Biochemist: Which surface does this minibinder cover? The target is the molybdopterin synthase sulfur carrier subunit from the Bacteroidota/Chlorobiota group.

Target sequence: MMVTVRLPGSLRSFAGNKSECSMDGATVDEVLQNLTKQYAGLRFQLYAESGELRRFVNIFVNKDDIRGLHAGHTNVRTGDVISIIPSIAGG

Starting binder: SSLEEIKQRIRSLKLLAETIEEVEDNLVFARSVAEDSPKKKEKVKTIEEIEKLLEELKELVKEVPNLPYKEIRKKVRKLVKEIKEKLNKVLN

The two are predicted to dock like this:
């Protein structure tokens, strides 16, 4: 499945200053793994040392938070948009 | 000392810059959610409130020379709490 990954401004420098990337995968996990394989710097921004997504990273498929779906196992279809949105820490 | 004053200002500016960027990233997504929502008018009004709070965060930069880091952080935390509550209304 070919999907669009939208990057927040804070992460674009790790992906060649692109705001969007086309990426292949059948699930959110597969798409993000392929994304971070292409852009190694994003791996350290998105994943903890444990290999799990950082808790302060929110992932949406189109407008739906994947935590309300099947998390990383959430299926994607060609034309879907995955949005990566950092939480607001505020200190 | 002037070194400690400089360290306070740097810490405050880093906090503000990071917070502002995070709010702006969330607003880009929130605007796209509101555009497609059957409650668009209500969500746009909430987004306008978040934009006003973002402007308050930006204005806080002017207070960095005048306040210690702890006071800046306290003001930032109050604004962030309000922003997060309103973002939840837009996104849910």
């Amino acid at each position: 499945m070919m999907v669009t990954v939208r990057l927040p401004g804070s992460l674009r420098s790790f992906a060649g200053n692109k705001s969007e990337c086309s990426m292949d995968g059948a699930t959110v996990d597969e798409v993000l793994q392929n994304l971070t394989k292409q852009y190694a710097g994003l791996r350290f921004q998105l994943y903890a040392e444990s290999g799990e997504l950082r808790r302060f990273v929110n992932i949406f498929v189109n407008k739906d938070d994947i935590r309300g779906l099947h998390a990383g196992h959430t299926n994607v279809r060609t034309g879907d948009v995955i949005s990566i949105i950092p939480s607001i820490a505020g200190g | 000392s002037s070194l400690e004053e400089i360290k306070q200002r740097i810490r405050s500016l880093k906090l503000l810059a990071e917070t502002i960027e995070e709010v702006e990233d969330n607003l880009v997504f929130a605007r796209s959610v509101a555009e497609d929502s059957p409650k668009k008018k209500e969500k746009v009004k909430t987004i306008e409130e978040i934009e006003k709070l973002l402007e308050e965060l930006k204005e806080l930069v002017k207070e960095v020379p005048n306040l210690p880091y702890k006071e800046i952080r306290k003001k930032v935390r109050k604004l962030v709490k309000e922003i997060k509550e309103k973002l939840n209304k837009v996104l849910n």

Structural biologist: It covers a strand surface bearing the target's F60, S83 and I85, a nearby turn at P8, G9 and S10, and the tail from P86 to G91. The binder's first helix lies across the turn and strands, and its first and third helices both meet the tail around I88. These structures, and every effect on binding we discuss, come from prediction rather than experiment.

Biochemist: With that design as the baseline, what do E21L and E22M do to the binder?

Structural biologist: The modelled interaction gets much weaker. In the baseline, E21 rests against the target's S10, while E22 lies on I88 and hydrogen-bonds to the A89 backbone. The variant has no reliable placement. Losing polar groups beside a serine and exposed backbone may be costly, but either substitution could be responsible.

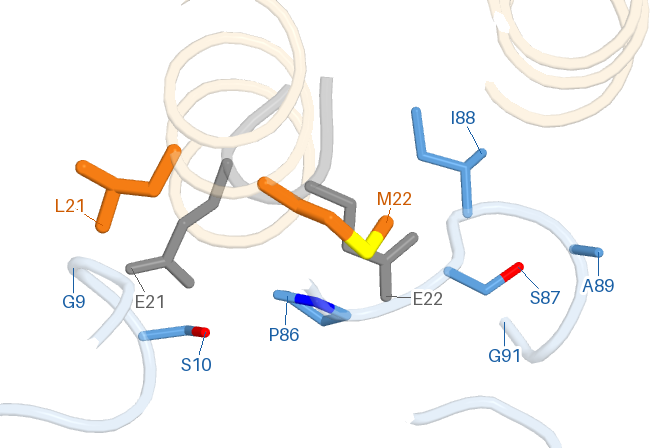
Binder substitutions E21L and E22M near target S10, I88 and A89, with old side chains gray, new ones orange and target residues blue. The close-ups each come from a single predicted structure, whose polar contacts are dashed; the text counts only contacts that most of the models share.

Biochemist: What about E21Q with V28E?

Structural biologist: That pair makes the modelled interaction much stronger and becomes the baseline. Q21 keeps the contact with target S10. Farther along the first helix, V28 has no consistent partner, whereas E28 forms a salt bridge with target R12. The binder's D36 loses its bridge to target K63. The new charge pair plausibly explains the gain, though Q21 may contribute.

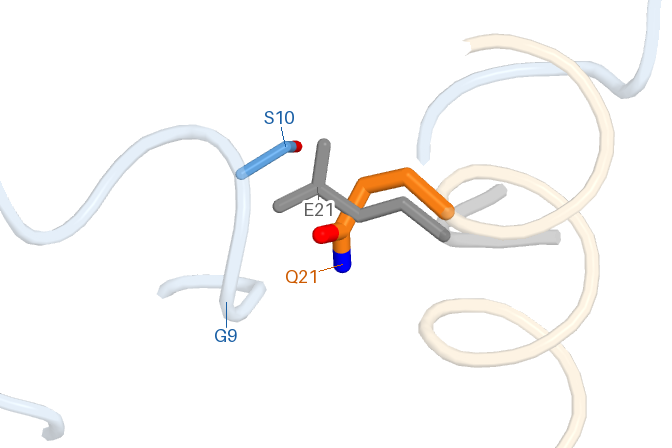
Binder substitution E21Q beside target G9 and S10.

Biochemist: How does E28H fare alongside L87T?

Structural biologist: The modelled interaction is far weaker. Histidine lacks the negative charge and drops the bridge to target R12. In the third helix, L87 only grazes target I88, and threonine makes no lasting contact. The binder's D25 also slips off target P86. I suspect the broken bridge most, so the baseline keeps E28.

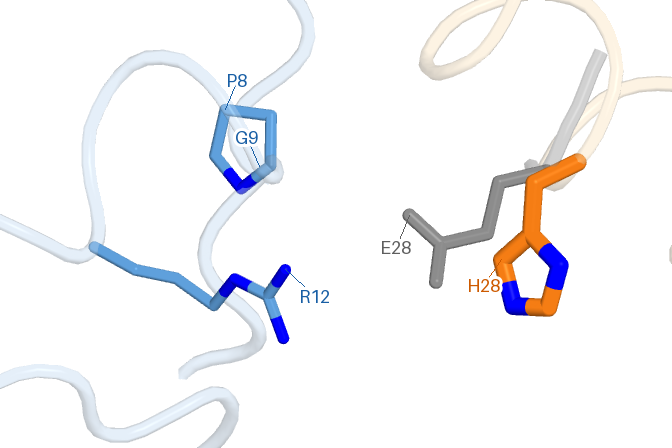
Binder substitution E28H near target P8, G9 and R12.

Biochemist: And D25K with D36E?

Structural biologist: They weaken the modelled interaction greatly, leaving the binder's position uncertain. D25 sits against target P8 and P86, hydrogen-bonding to the G9 backbone and to S10. A short carboxylate suits the donors of such a turn, while lysine is longer and cannot accept hydrogen bonds. D36 only brushes target K63, making it the less likely cause.

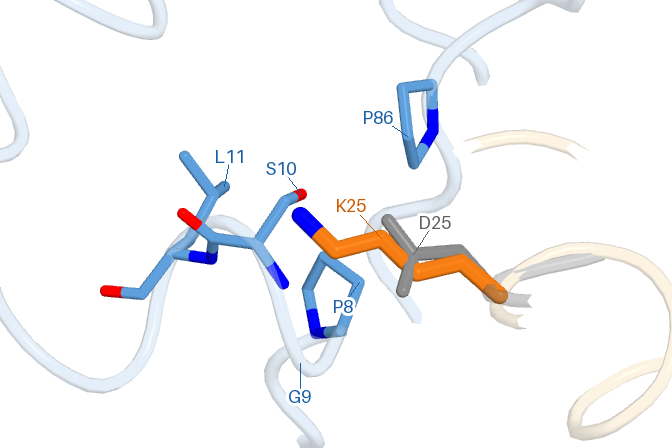
Binder substitution D25K, laid onto the earlier design's pose, among target P8, G9, S10 and P86.

Biochemist: Suppose the binder takes L15E and F29E.

Structural biologist: The modelled interaction becomes much weaker, and no convincing complex emerges. F29 covers target F60, S83 and I85, a largely nonpolar patch where a buried charge would probably be expensive. L15, at the fringe of target G90 and G91, also becomes charged and may share the blame.

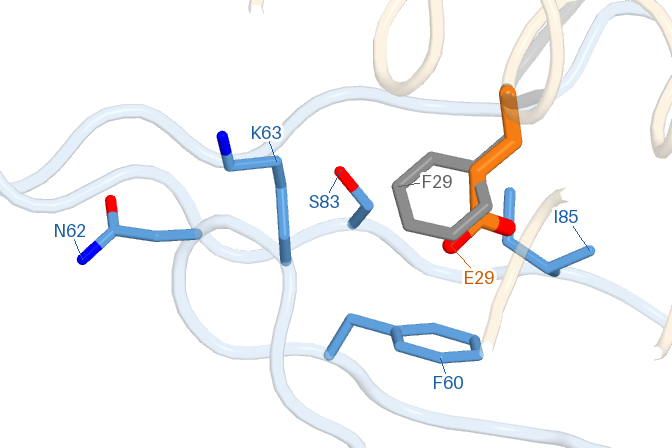
Binder substitution F29E, laid onto the earlier design's pose, near target F60, S83 and I85.

Biochemist: What happens with E22V and F29L?

Structural biologist: Again the modelled interaction weakens sharply, with no dependable arrangement. Leucine is hydrophobic but may not cover target F60 and I85 as the broad ring does. Valine's side chain also cannot reproduce the hydrogen bond from E22 to target A89, so this doesn't prove that a ring is required.

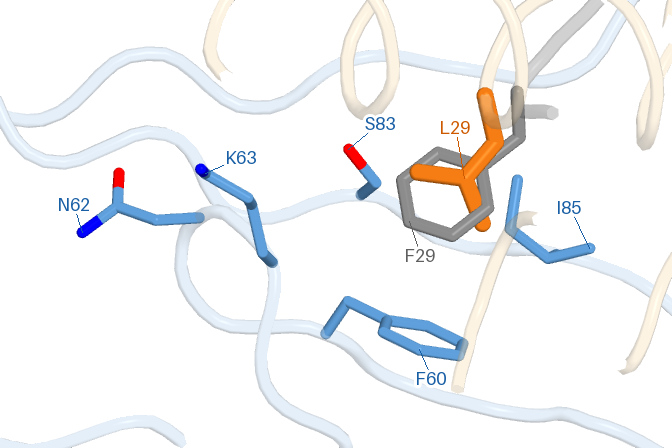
Binder substitution F29L near target F60, S83 and I85.

Biochemist: How about T19Q with V76T?

Structural biologist: A much weaker modelled interaction results, and the binder finds no settled position. T19 lightly touches target I88 and G90, and V76 presses against G90 from the third helix. A longer side chain at 19 or a hydroxyl at 76 might disturb the tail's seat, but such modest contacts don't readily explain the size of the loss.

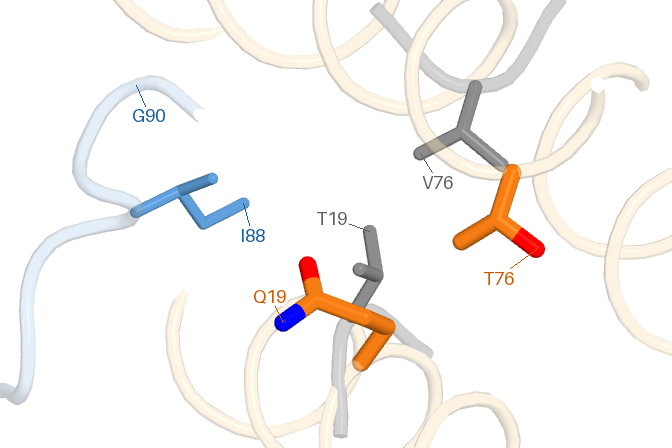
Binder substitutions T19Q and V76T around target I88 and G90.

Biochemist: What comes of E22Q and S32K?

Structural biologist: The modelled interaction gets stronger, and both substitutions enter the baseline. Q22 keeps the contact with target I88 and the hydrogen bond to A89, so those don't need a charge. S32 only skims target R6, whereas K32 lies against it, despite bringing like charges together. The binder's L15 also settles onto target G90. The added packing may help, but neither substitution can take sole credit.

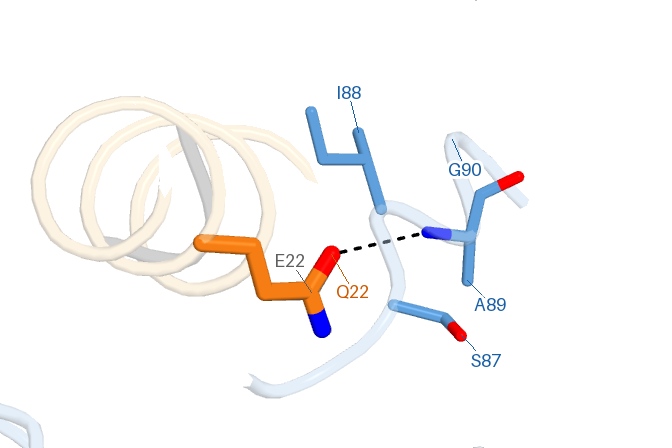
Binder substitution E22Q beside target S87, I88, A89 and G90.

Biochemist: Then what about Q22F with K32D?

Structural biologist: The modelled interaction turns far weaker, with no trustworthy placement. Aspartate looks like a natural partner for target R6, but it is shorter than lysine and less favorable in a helix. Phenylalanine adds bulk by the tail and removes the amide that bonds to target A89, which could mask any benefit from the charge.

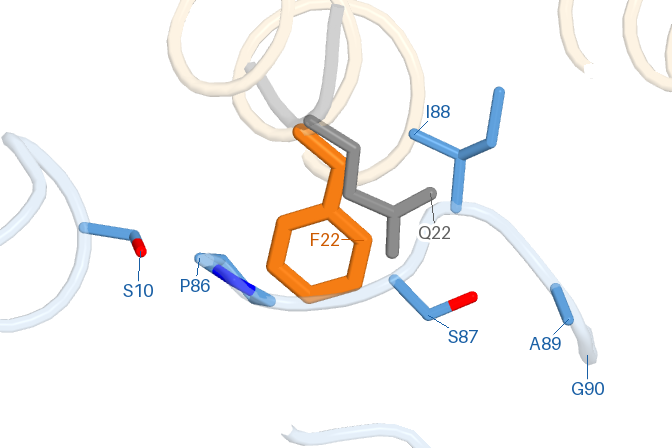
Binder substitution Q22F near target P86, I88 and A89.

Biochemist: And Q22S with E28D?

Structural biologist: Together they leave the modelled interaction much weaker. Serine preserves the contacts with target I88 and A89, but D28 loses R12, presumably because it is a methylene too short. In the third helix, L87 gains contact with target I88 while K84 loses its hydrogen bond to that residue's backbone. Reach seems to matter at 28 as well as charge.

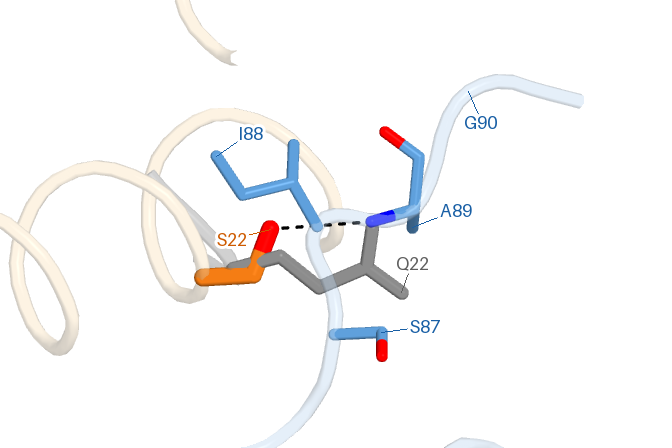
Binder substitution Q22S beside target S87, I88, A89 and G90.

Biochemist: Where do Q21T and Q22W lead?

Structural biologist: To a far weaker modelled interaction and no well-defined complex. Threonine is shorter and branched, so it may not meet target S10 as glutamine does, and tryptophan may crowd I88 and A89. Every variant so far with a hydrophobic residue at 22 loses its placement, though always with a second substitution present.

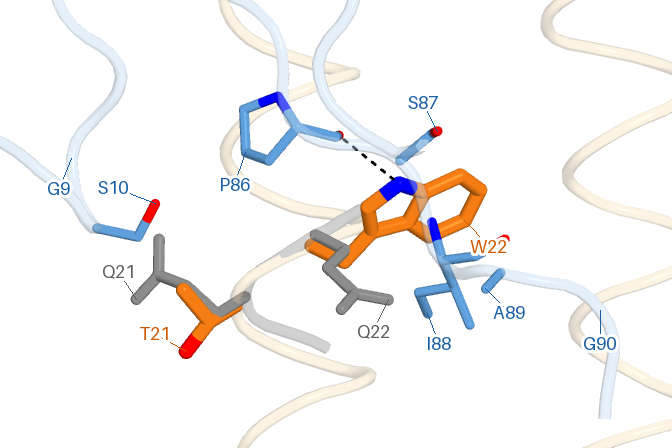
Binder substitutions Q21T and Q22W near target S10, I88 and A89.

Biochemist: What do K32Y and R73M do?

Structural biologist: The modelled interaction is essentially unchanged, so the baseline stays. Tyrosine removes the like-charge pairing and lies against target R6 and K63. Methionine gives up the faint contact of R73 with target G91. Elsewhere, the binder's R77 loses its hydrogen bond to G91, while D25 gains one to the target's S10 backbone. Gains and losses may cancel.

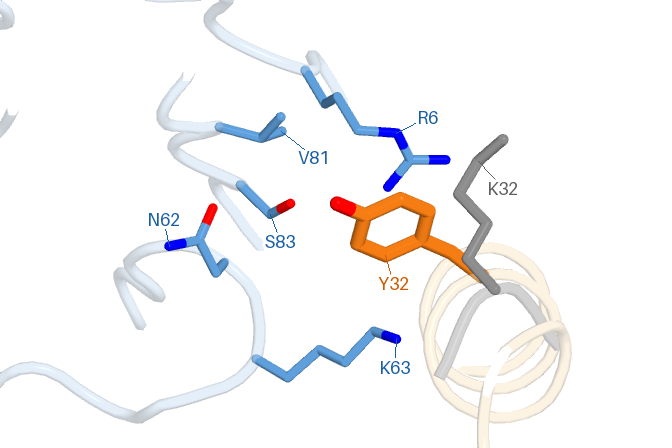
Binder substitution K32Y near target R6 and K63.

Biochemist: How does the design respond to K32P and I83Y?

Structural biologist: Its modelled interaction weakens drastically, and the docking becomes unreliable. Proline gives up the lysine's contact with target R6 and probably distorts the first helix, since it has no backbone NH. I83 hardly reaches target I88, but a larger tyrosine there could disrupt the binder's own packing.

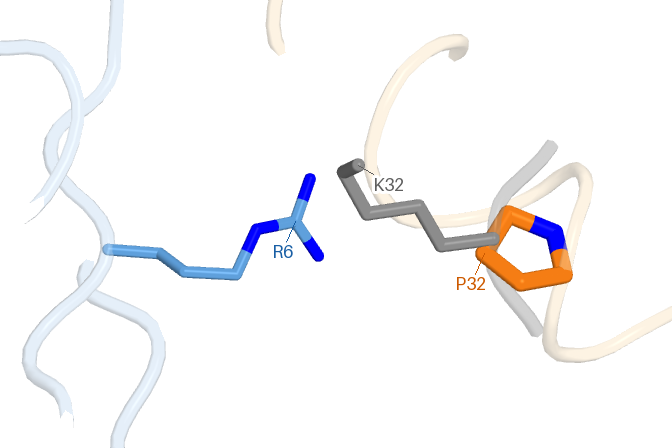
Binder substitution K32P near target R6.

Biochemist: What about Q22K with K84N?

Structural biologist: The modelled interaction gets weaker, though not drastically. K22 touches target P86 and I88 but lacks the hydrogen bond to A89. N84 still bonds to the I88 backbone, yet loses the packing that lysine's long chain provides. Each apparently loosens the hold on the tail, and neither is kept.

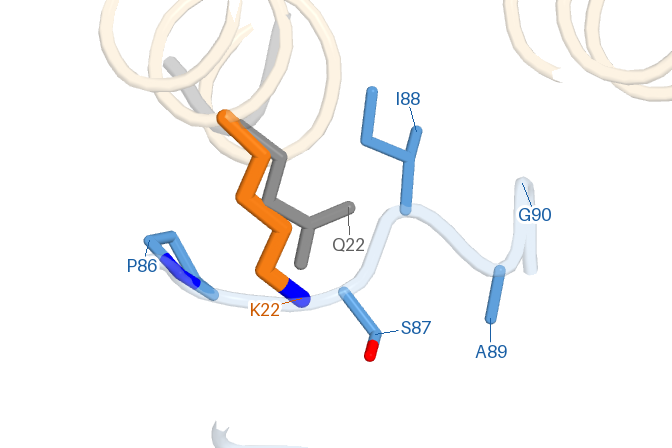
Binder substitution Q22K near target P86, I88 and A89.

Biochemist: And Q21M with V80L?

Structural biologist: Those make the modelled interaction much weaker. Methionine still meets target S10, and the binder's D25 gains a hydrogen bond to that residue's backbone. However, V80 touches both target I88 and G90, whereas leucine retains only I88, and the binder's V76 loses G90 too. The larger side chain may push the tail away, although M21 could also contribute.

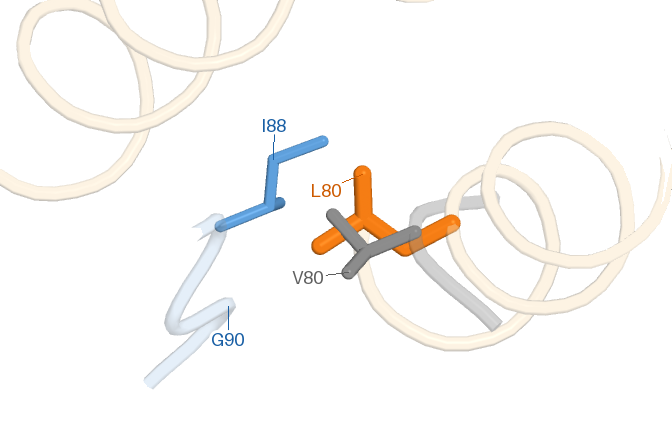
Binder substitution V80L beside target I88 and G90.

Biochemist: What is the effect of N26H and E28V?

Structural biologist: The modelled interaction ends up far weaker. Like asparagine, H26 lies against target I85 and I88 and hydrogen-bonds to the P86 backbone. Valine abandons target R12, and the binder's D25 loses touch with target P86. As with histidine and aspartate at 28, the missing salt bridge is the likeliest cause, though not an isolated one.

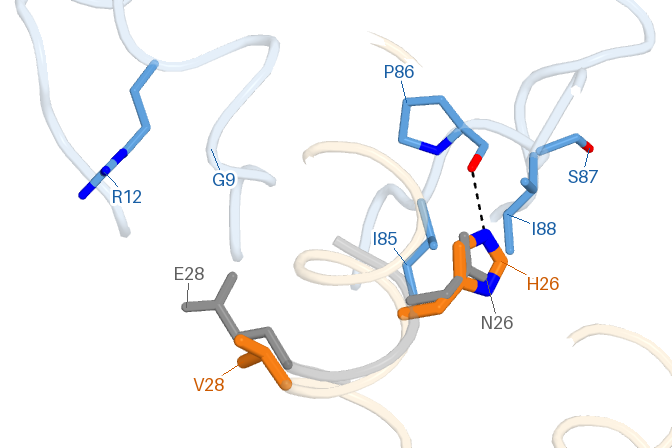
Binder substitutions N26H and E28V near target R12, I85, P86 and I88.

Biochemist: So which design is best overall?

Structural biologist: The one carrying E21Q, E22Q, V28E and S32K. Its modelled interaction is much stronger than the starting design's, and its interface is predicted with confidence.

Final binder: SSLEEIKQRIRSLKLLAETIQQVEDNLEFARKVAEDSPKKKEKVKTIEEIEKLLEELKELVKEVPNLPYKEIRKKVRKLVKEIKEKLNKVLN

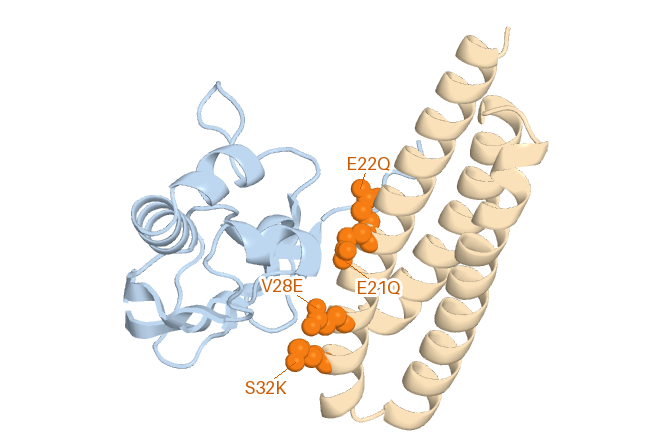
The whole final complex, with the target pale blue, the binder pale orange and side chains that differ from the start as orange spheres.

Biochemist: What does this target want from a binder?

Structural biologist: On the binder's first helix, the predictions favor a glutamate at 28 to reach target R12, an aspartate at 25 for the G9 and S10 turn, and phenylalanine at 29 over F60 and I85. They favor glutamine at 21 beside target S10, and polar side chains at 22 and 26, here glutamine and asparagine, that bond to the tail's backbone. Position 32 appears to accept lysine or tyrosine against target R6.

On the third helix, they favor compact valines at 76 and 80 against target G90, a long lysine at 84 along I88, and arginine at 77 reaching G91. They argue against shortening or neutralizing 28, reversing the charge at 25, burying a charge at 29, making 22 hydrophobic, enlarging 80 or placing proline in the first helix. Because the substitutions come in pairs, each preference remains an inference.